This site asks a binder to cover hydrophobic side chains on helices and strands while also accommodating the many acidic, and fewer basic, residues around them. The target was an antibiotic biosynthesis monooxygenase from Actinomycetes, possibly a single domain of it, and the binder was a nanobody.

Target sequence: MILVVFRSRFSEQYDHEYETTEDYLAKKVRAVYGDDLVQVKNYETEDGERLALVWWRDPETLARWRADVEHHNAQQQGKEKWYAFYELTVAEVIRTSSTLEPEAYPAP

Starting nanobody: EVQLVESGGGLVQAGGSLRLFCAASGFTVKYFGLAWLRQAPGKRREWVADIMIGGKTGYADSVKDRFTISRDNAKNTVSLQMNSLKPEDTAIYFCARHRGPRPLLPSDDDNKYDYWGQGTQVTVSS

The two are predicted to dock like this:
Amino acid sequence: MILVVFRSRFSEQYDHEYETTEDYLAKKVRAVYGDDLVQVKNYETEDGERLALVWWRDPETLARWRADVEHHNAQQQGKEKWYAFYELTVAEVIRTSSTLEPEAYPAP
Amino acid sequence: EVQLVESGGGLVQAGGSLRLFCAASGFTVKYFGLAWLRQAPGKRREWVADIMIGGKTGYADSVKDRFTISRDNAKNTVSLQMNSLKPEDTAIYFCARHRGPRPLLPSDDDNKYDYWGQGTQVTVSS
Repeated sequence: MILVVFRSRFSEQYDHEYETTEDYLAKKVRAVYGDDLVQVKNYETEDGERLALVWWRDPETLARWRADVEHHNAQQQGKEKWYAFYELTVAEVIRTSSTLEPEAYPAP
Repeated sequence: EVQLVESGGGLVQAGGSLRLFCAASGFTVKYFGLAWLRQAPGKRREWVADIMIGGKTGYADSVKDRFTISRDNAKNTVSLQMNSLKPEDTAIYFCARHRGPRPLLPSDDDNKYDYWGQGTQVTVSS
């Protein structure tokens, strides 16, 4: 199990092009990699800092997603245009302890 | 916790002006995109105008050059100045916050906005 943590804030150059790009990529990832995309959680602060938590079942599937040309190009646009800052952390999940039911995380 | 409250609606004669206000709480408007939408009786809700994080504005063709969206960060409000009003501008006007893209979460026209106000009625008499 791999956890990706994406922390960011949009820049003043943020526009509808990013929204269109992210929507396309979200549809692609679910269509192509959906069985290994366990869960996505999104949070935001009152001052616009954003946090995405993404659980991947398999590190090889995540590696294929990272190598995806369309995803790579969108990440370069984000670095250049959309984000005031971002921070990406990729971690292996050693252990999870939860009060949630195991079925709270259904397969895609 | 996040709330949007519209005000400034009312009855106005064709050719008149109104200014709508949207008071936001639970977030700081300067860090989000906000929009005005409207719904006339028996019609689908339509986008009117928006203002992006950096202050870039957009307008529907039907209101371009007549309506002006602006943001007051000190008051945490967004406003819509409506000039040269026409009977076809009659609708309930809603303030809405852009959801913004979420990594790996698809959107469509029905989920572009995550919070809505209750709306304010604008009636333009001929």

Residues are numbered sequentially along each chain, not by an antibody scheme. All structures and outcomes reflect a prediction of the interface, and none was measured in a laboratory. Each variant was built on and compared with the reference, the best design up to that point.

## Variant 1: G100Y

The binder's G100, in CDR3, only grazed target Y14 and R50. With G100Y, predicted binding was essentially unchanged, and the starting design remained the reference. The tyrosine lay against target F10 and Y14, but binder P101 lost those same contacts and binder D50 lost its hydrogen bond to target H16. Gains and losses probably cancelled.

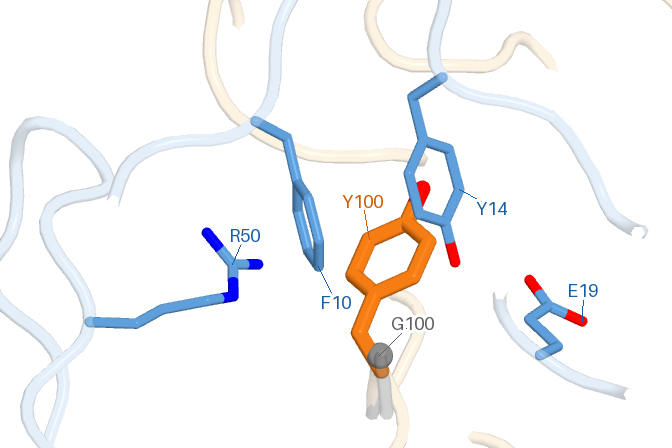
G100Y, with the old residue in gray, the new one in orange, and target F10, Y14, E19 and R50 in blue. Here and below, any dashes link polar atoms that lie close in one sampled model; the description keeps to bonds found in a majority of the models.

## Variant 2: I53P and R102G

In CDR2, I53 rested on target F10 and Y14. In CDR3, R102 touched target N42 and formed a salt bridge with E44, close to the like-charged R50. Together, I53P and R102G scored below the reference and were dropped. No reliable pose emerged; either the lost side chains or altered backbone flexibility could have been responsible.

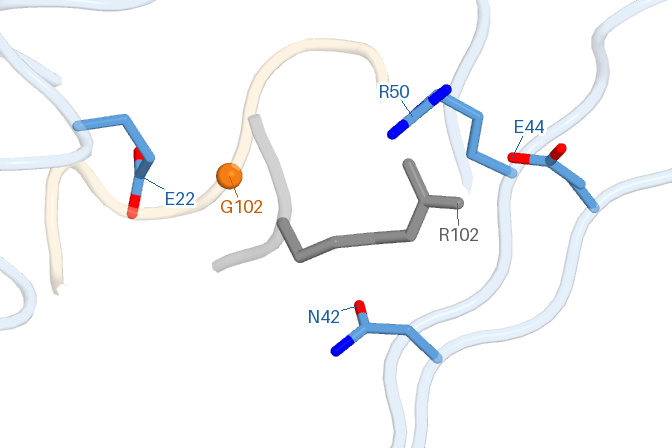
R102G, laid onto the earlier design's pose, near target E22, N42, E44 and R50.

## Variant 3: R102E and P103W

R102E reversed the charge facing target E44, while P103W enlarged a CDR3 residue that touched target F6 and A52. The pair was predicted to bind worse and was not kept. Its placement was uncertain, leaving charge repulsion and tryptophan's bulk as possible causes.

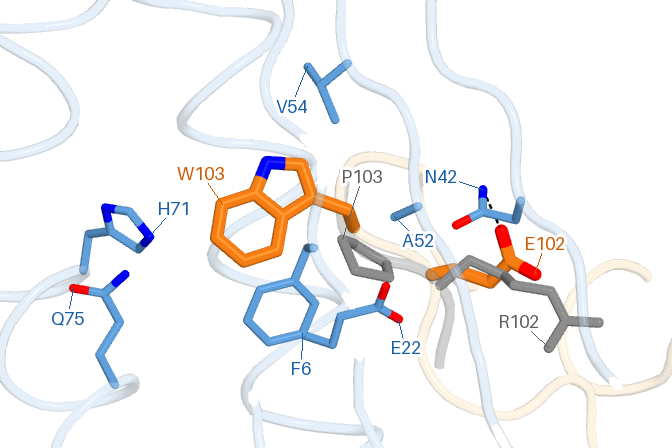
R102E and P103W among target F6, E22, N42, A52 and V54.

## Variant 4: G26S

G26S added a small polar side chain where CDR1 brushed target E46. The variant scored about level with the reference, which stayed in place. Serine made equally marginal contact, suggesting that it added little at this edge.

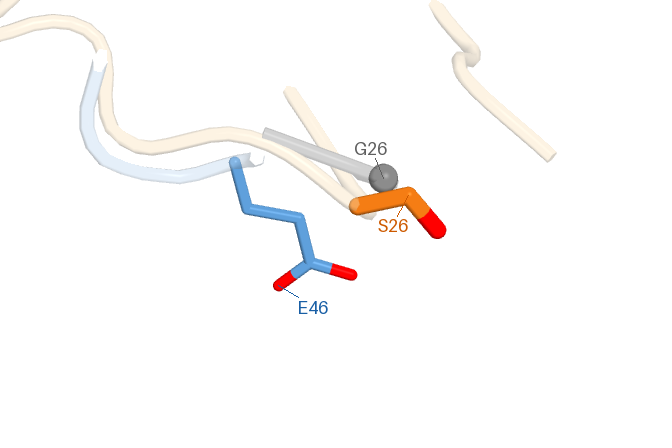
G26S beside target E46.

## Variant 5: H98Q and L104R

In CDR3, H98 had no consistent target contact. L104 lay among target V29, L37, V40, V54, W56 and W65, with backbone hydrogen bonds to E22 and R30. Predicted binding was weaker with H98Q and L104R, and both were discarded. The pose was unresolved. Placing a charge in a hydrophobic pocket was a plausible cause, although neither substitution was tested alone.

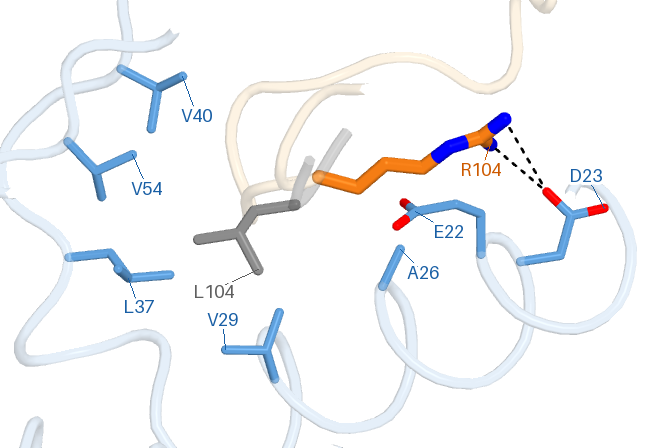
L104R among target E22, V29, L37, V40 and V54.

## Variant 6: F27K

F27K replaced a CDR1 ring that scarcely reached target E46. It scored below the reference and was set aside. No dependable pose was found, and so light a contact does not explain the loss; the ring may have supported the loop's shape.

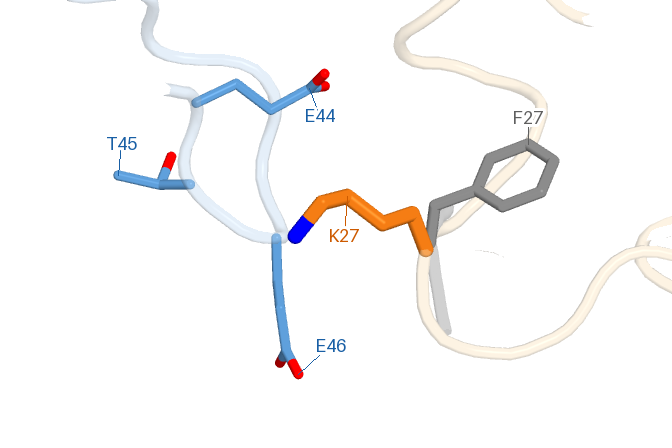
F27K near target E44, T45 and E46.

## Variant 7: R102M and P103F

R102M removed the charge paired with target E44, and P103F put an aromatic ring where proline met target F6 and A52. This variant was predicted to bind better and became the reference.

M102 still touched target N42. F103 kept proline's partners, reached target V54 and made a backbone hydrogen bond to N42, while binder L105 gained target V40. Some contacts lapsed, including that between binder L104 and target V29. Fuller hydrophobic packing and less repulsion from target R50 may have outweighed the lost salt bridge, but the credit belongs to the pair.

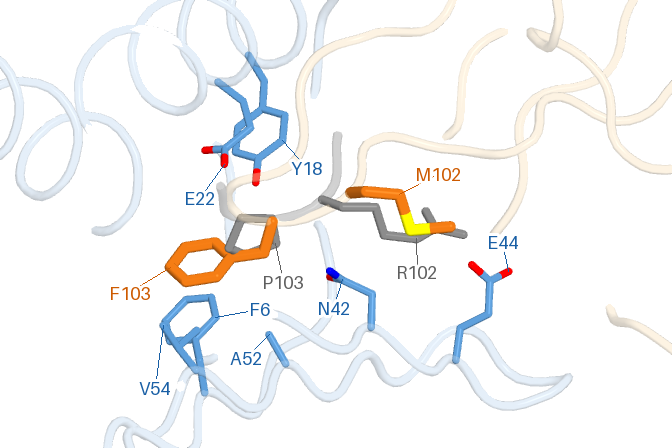
R102M and P103F with target F6, N42, E44, A52 and V54.

## Variant 8: F32E

F32 in CDR1 leaned against target E44. F32E made predicted binding much weaker and was rejected. The binder could not be placed with confidence. Losing the ring's packing was a likely cause, perhaps compounded by bringing a carboxylate to an acidic patch.

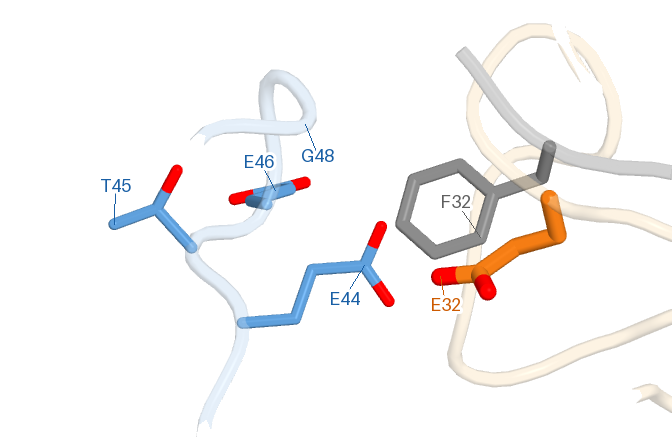
F32E facing target E44, T45, E46 and G48.

## Variant 9: P106I

P106 in CDR3 sat against the target helix at A26, K27 and R30. P106I scored far below the reference, so proline stayed. There was no trustworthy pose. Since isoleucine is also hydrophobic, proline's compact shape or backbone restraint probably mattered.

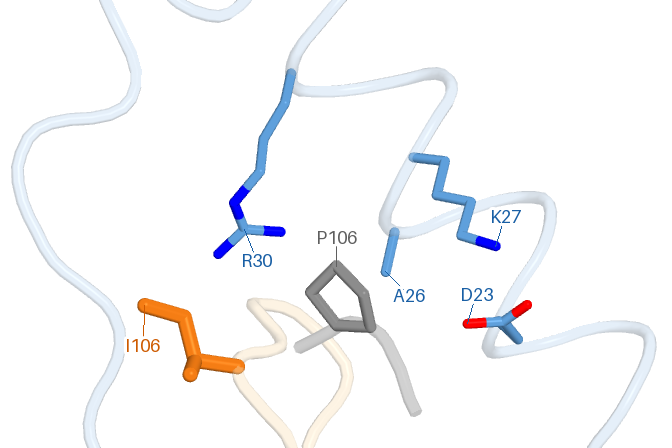
P106I, superimposed on the earlier design's pose, beside target D23, A26, K27 and R30.

## Variant 10: M102S

M102S shortened the side chain lying against target N42. It was predicted to bind worse, and methionine was retained. Serine still touched N42, so the contacts alone gave no explanation, though methionine may have buried more surface.

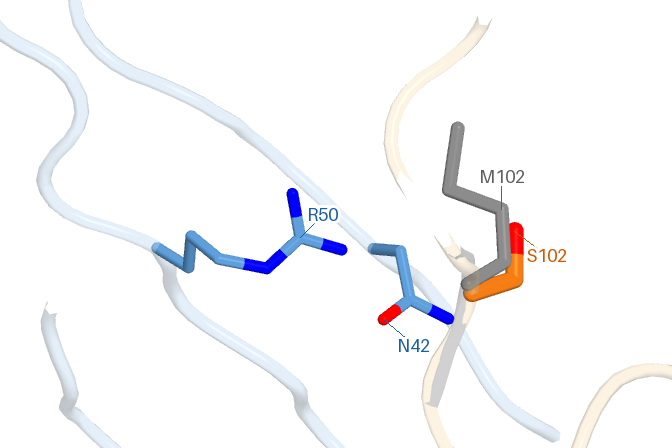
M102S with target N42 and R50.

## Variant 11: L104G

L104G removed a side chain that now contacted target V40 and V54, at a position making backbone hydrogen bonds to target E22 and R30. Predicted binding was stronger, and this became the reference.

Glycine only skimmed target A26, V29 and R30. However, binder F103 left target F6 and A52 for V29 and L37, and binder P101 regained target E22. Removing leucine apparently let the neighbouring ring settle into the hydrophobic pocket.

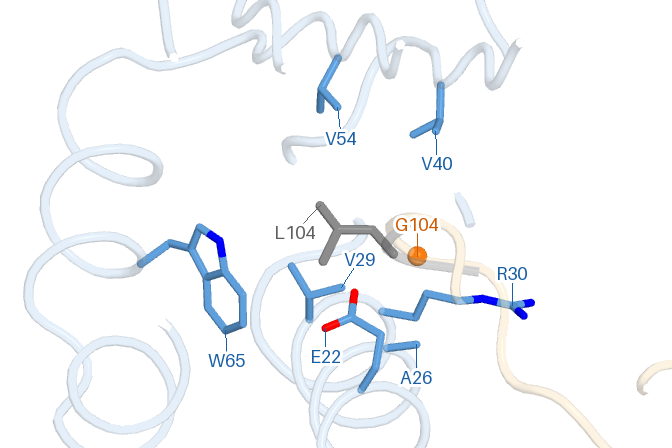
L104G among target E22, V29, R30, V40 and V54.

## Variant 12: F32V

F32V put a small, branched side chain in place of the ring now covering target E44, E46 and G48. The variant was predicted to bind much worse and was abandoned. Its pose was uncertain. Valine adds no charge, so loss of the broad aromatic surface was the simplest explanation for both substitutions here.

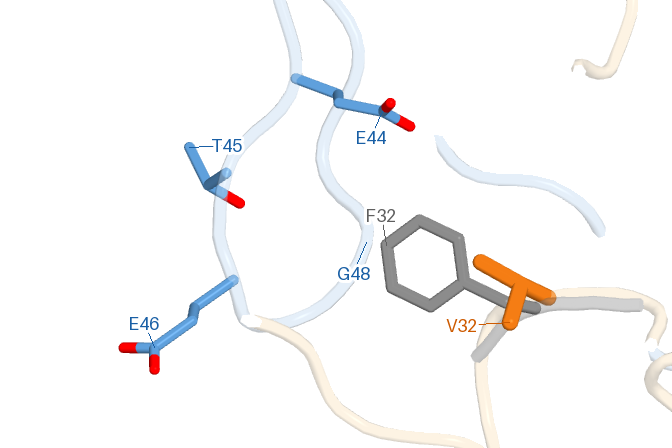
F32V near target E44, T45, E46 and G48.

## Variant 13: G58Y

G58 in CDR2 made no lasting contact with the target. G58Y scored above the reference and was carried forward. The tyrosine packed against target H16, while binder P101 lost target Y18. The ring probably helped by extending the interface over surface that glycine could not reach.

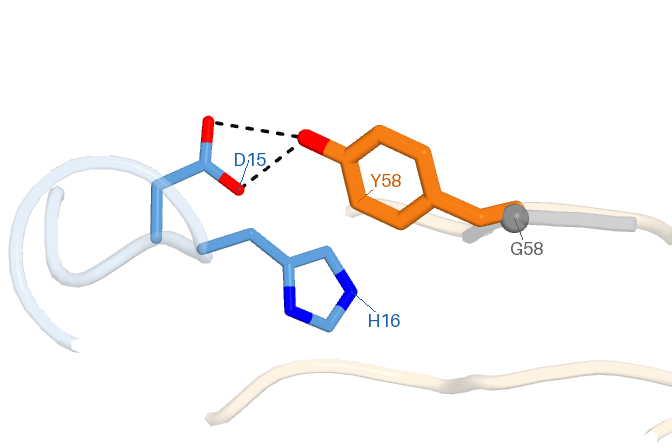
G58Y beside target D15 and H16.

## Variant 14: G104L

G104L restored leucine where glycine lightly touched target A26, V29 and R30. Predicted binding was far weaker, and glycine stayed. Leucine made backbone hydrogen bonds to target E22 and R30 and contacted V29, V40, V54 and W65. Binder F103, however, retreated from target V29, L37 and V40 to F6 and A52, suggesting that the two side chains competed for one pocket.

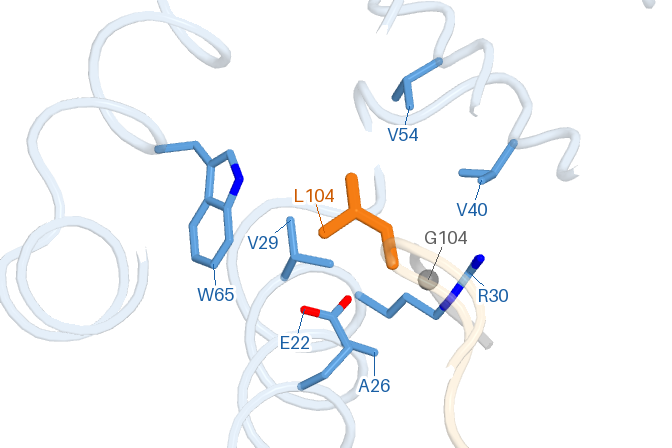
G104L with target E22, V29, R30, V40, V54 and W65.

## Variant 15: G104Y

G104Y placed a large aromatic residue at the same lightly contacting glycine. It scored far below the reference and was not adopted. Tyrosine filled the pocket and hydrogen-bonded to target W65, but binder F103 was displaced as before. Even extensive contacts at 104 apparently could not compensate for moving that ring.

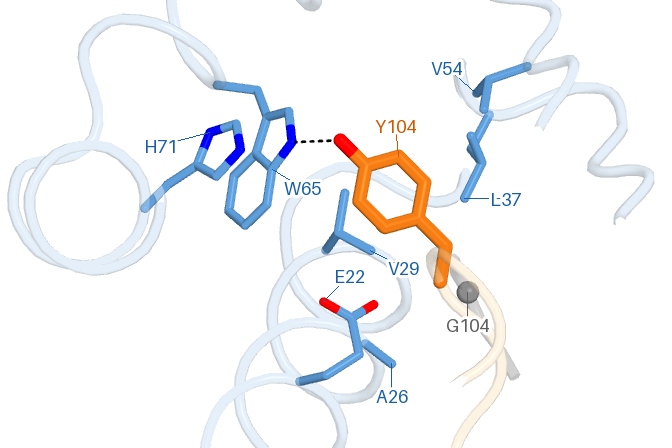
G104Y among target V29, L37, V54 and W65.

## Variant 16: P106D

P106D introduced an acid where proline rested on target A26 and K27. The variant was predicted to bind worse, leaving the reference unchanged. Aspartate kept K27 and formed a salt bridge with target R30, but lost A26. As with isoleucine, proline's fit or rigidity was probably missed, with the salt bridge perhaps softening the loss.

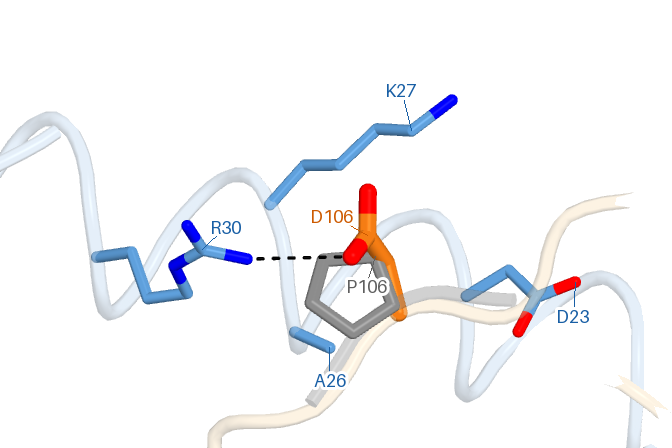
P106D beside target D23, A26, K27 and R30.

## Variant 17: L105Q

L105 in CDR3 made only glancing contact with target A26. With L105Q, predicted binding was stronger, and the substitution was kept. Glutamine merely brushed target A26 and N42, so the contacts did not explain the gain. A polar side chain may have better suited a position with so little packing.

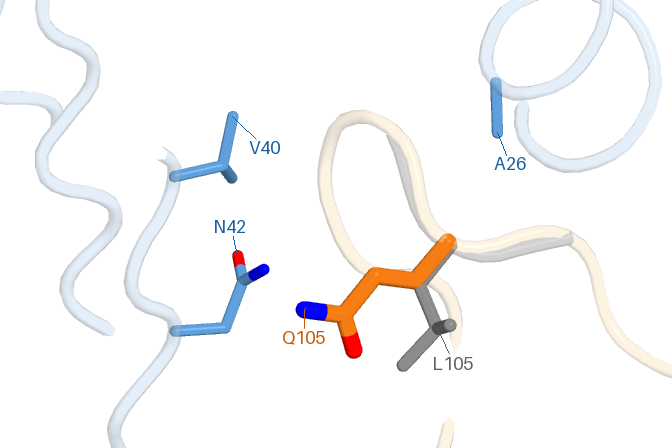
L105Q near target A26, V40 and N42.

## The resulting design

Variant 17 was the best overall, carrying G58Y, R102M, P103F, L104G and L105Q. It scored far above the starting nanobody, and its interface was predicted with confidence.

Final nanobody: EVQLVESGGGLVQAGGSLRLFCAASGFTVKYFGLAWLRQAPGKRREWVADIMIGGKTYYADSVKDRFTISRDNAKNTVSLQMNSLKPEDTAIYFCARHRGPMFGQPSDDDNKYDYWGQGTQVTVSS

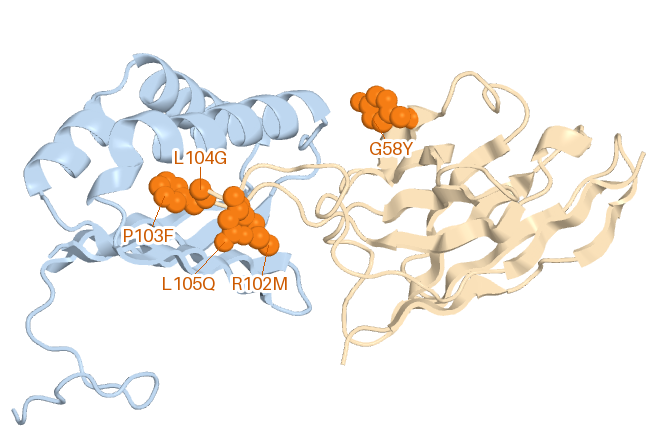
The whole final complex, with the target in pale blue, the binder in pale orange and side chains that differ from the start as orange spheres.

## What the predictions favored

In CDR3, the predictions favored phenylalanine at binder position 103, seated among target V29, L37, V40, V54 and W65, with glycine at 104 apparently leaving it room. They preferred methionine to serine at 102, glutamine to leucine at 105, and proline at 106 against the target helix. Binder P101 covered target F10, Y14 and E22, and binder R97 paired with target E44, though neither was varied.

In CDR1, aromatic F27 and F32 were favored beside target E46, whose backbone hydrogen-bonded to that of binder T28. In CDR2, hydrophobic M52 and I53 lay against target Y14 and its neighbours. Tyrosine was favored at binder position 58, where it covered target H16 and, in the final model, hydrogen-bonded to D15.

The predictions argued against replacing the CDR1 rings or P106, against bulk at 104 alongside F103 and, less certainly, against charge in the hydrophobic pocket. Added contacts did not improve predicted binding when they displaced a well-placed neighbour, so substitutions here are best judged by how the whole loop settles.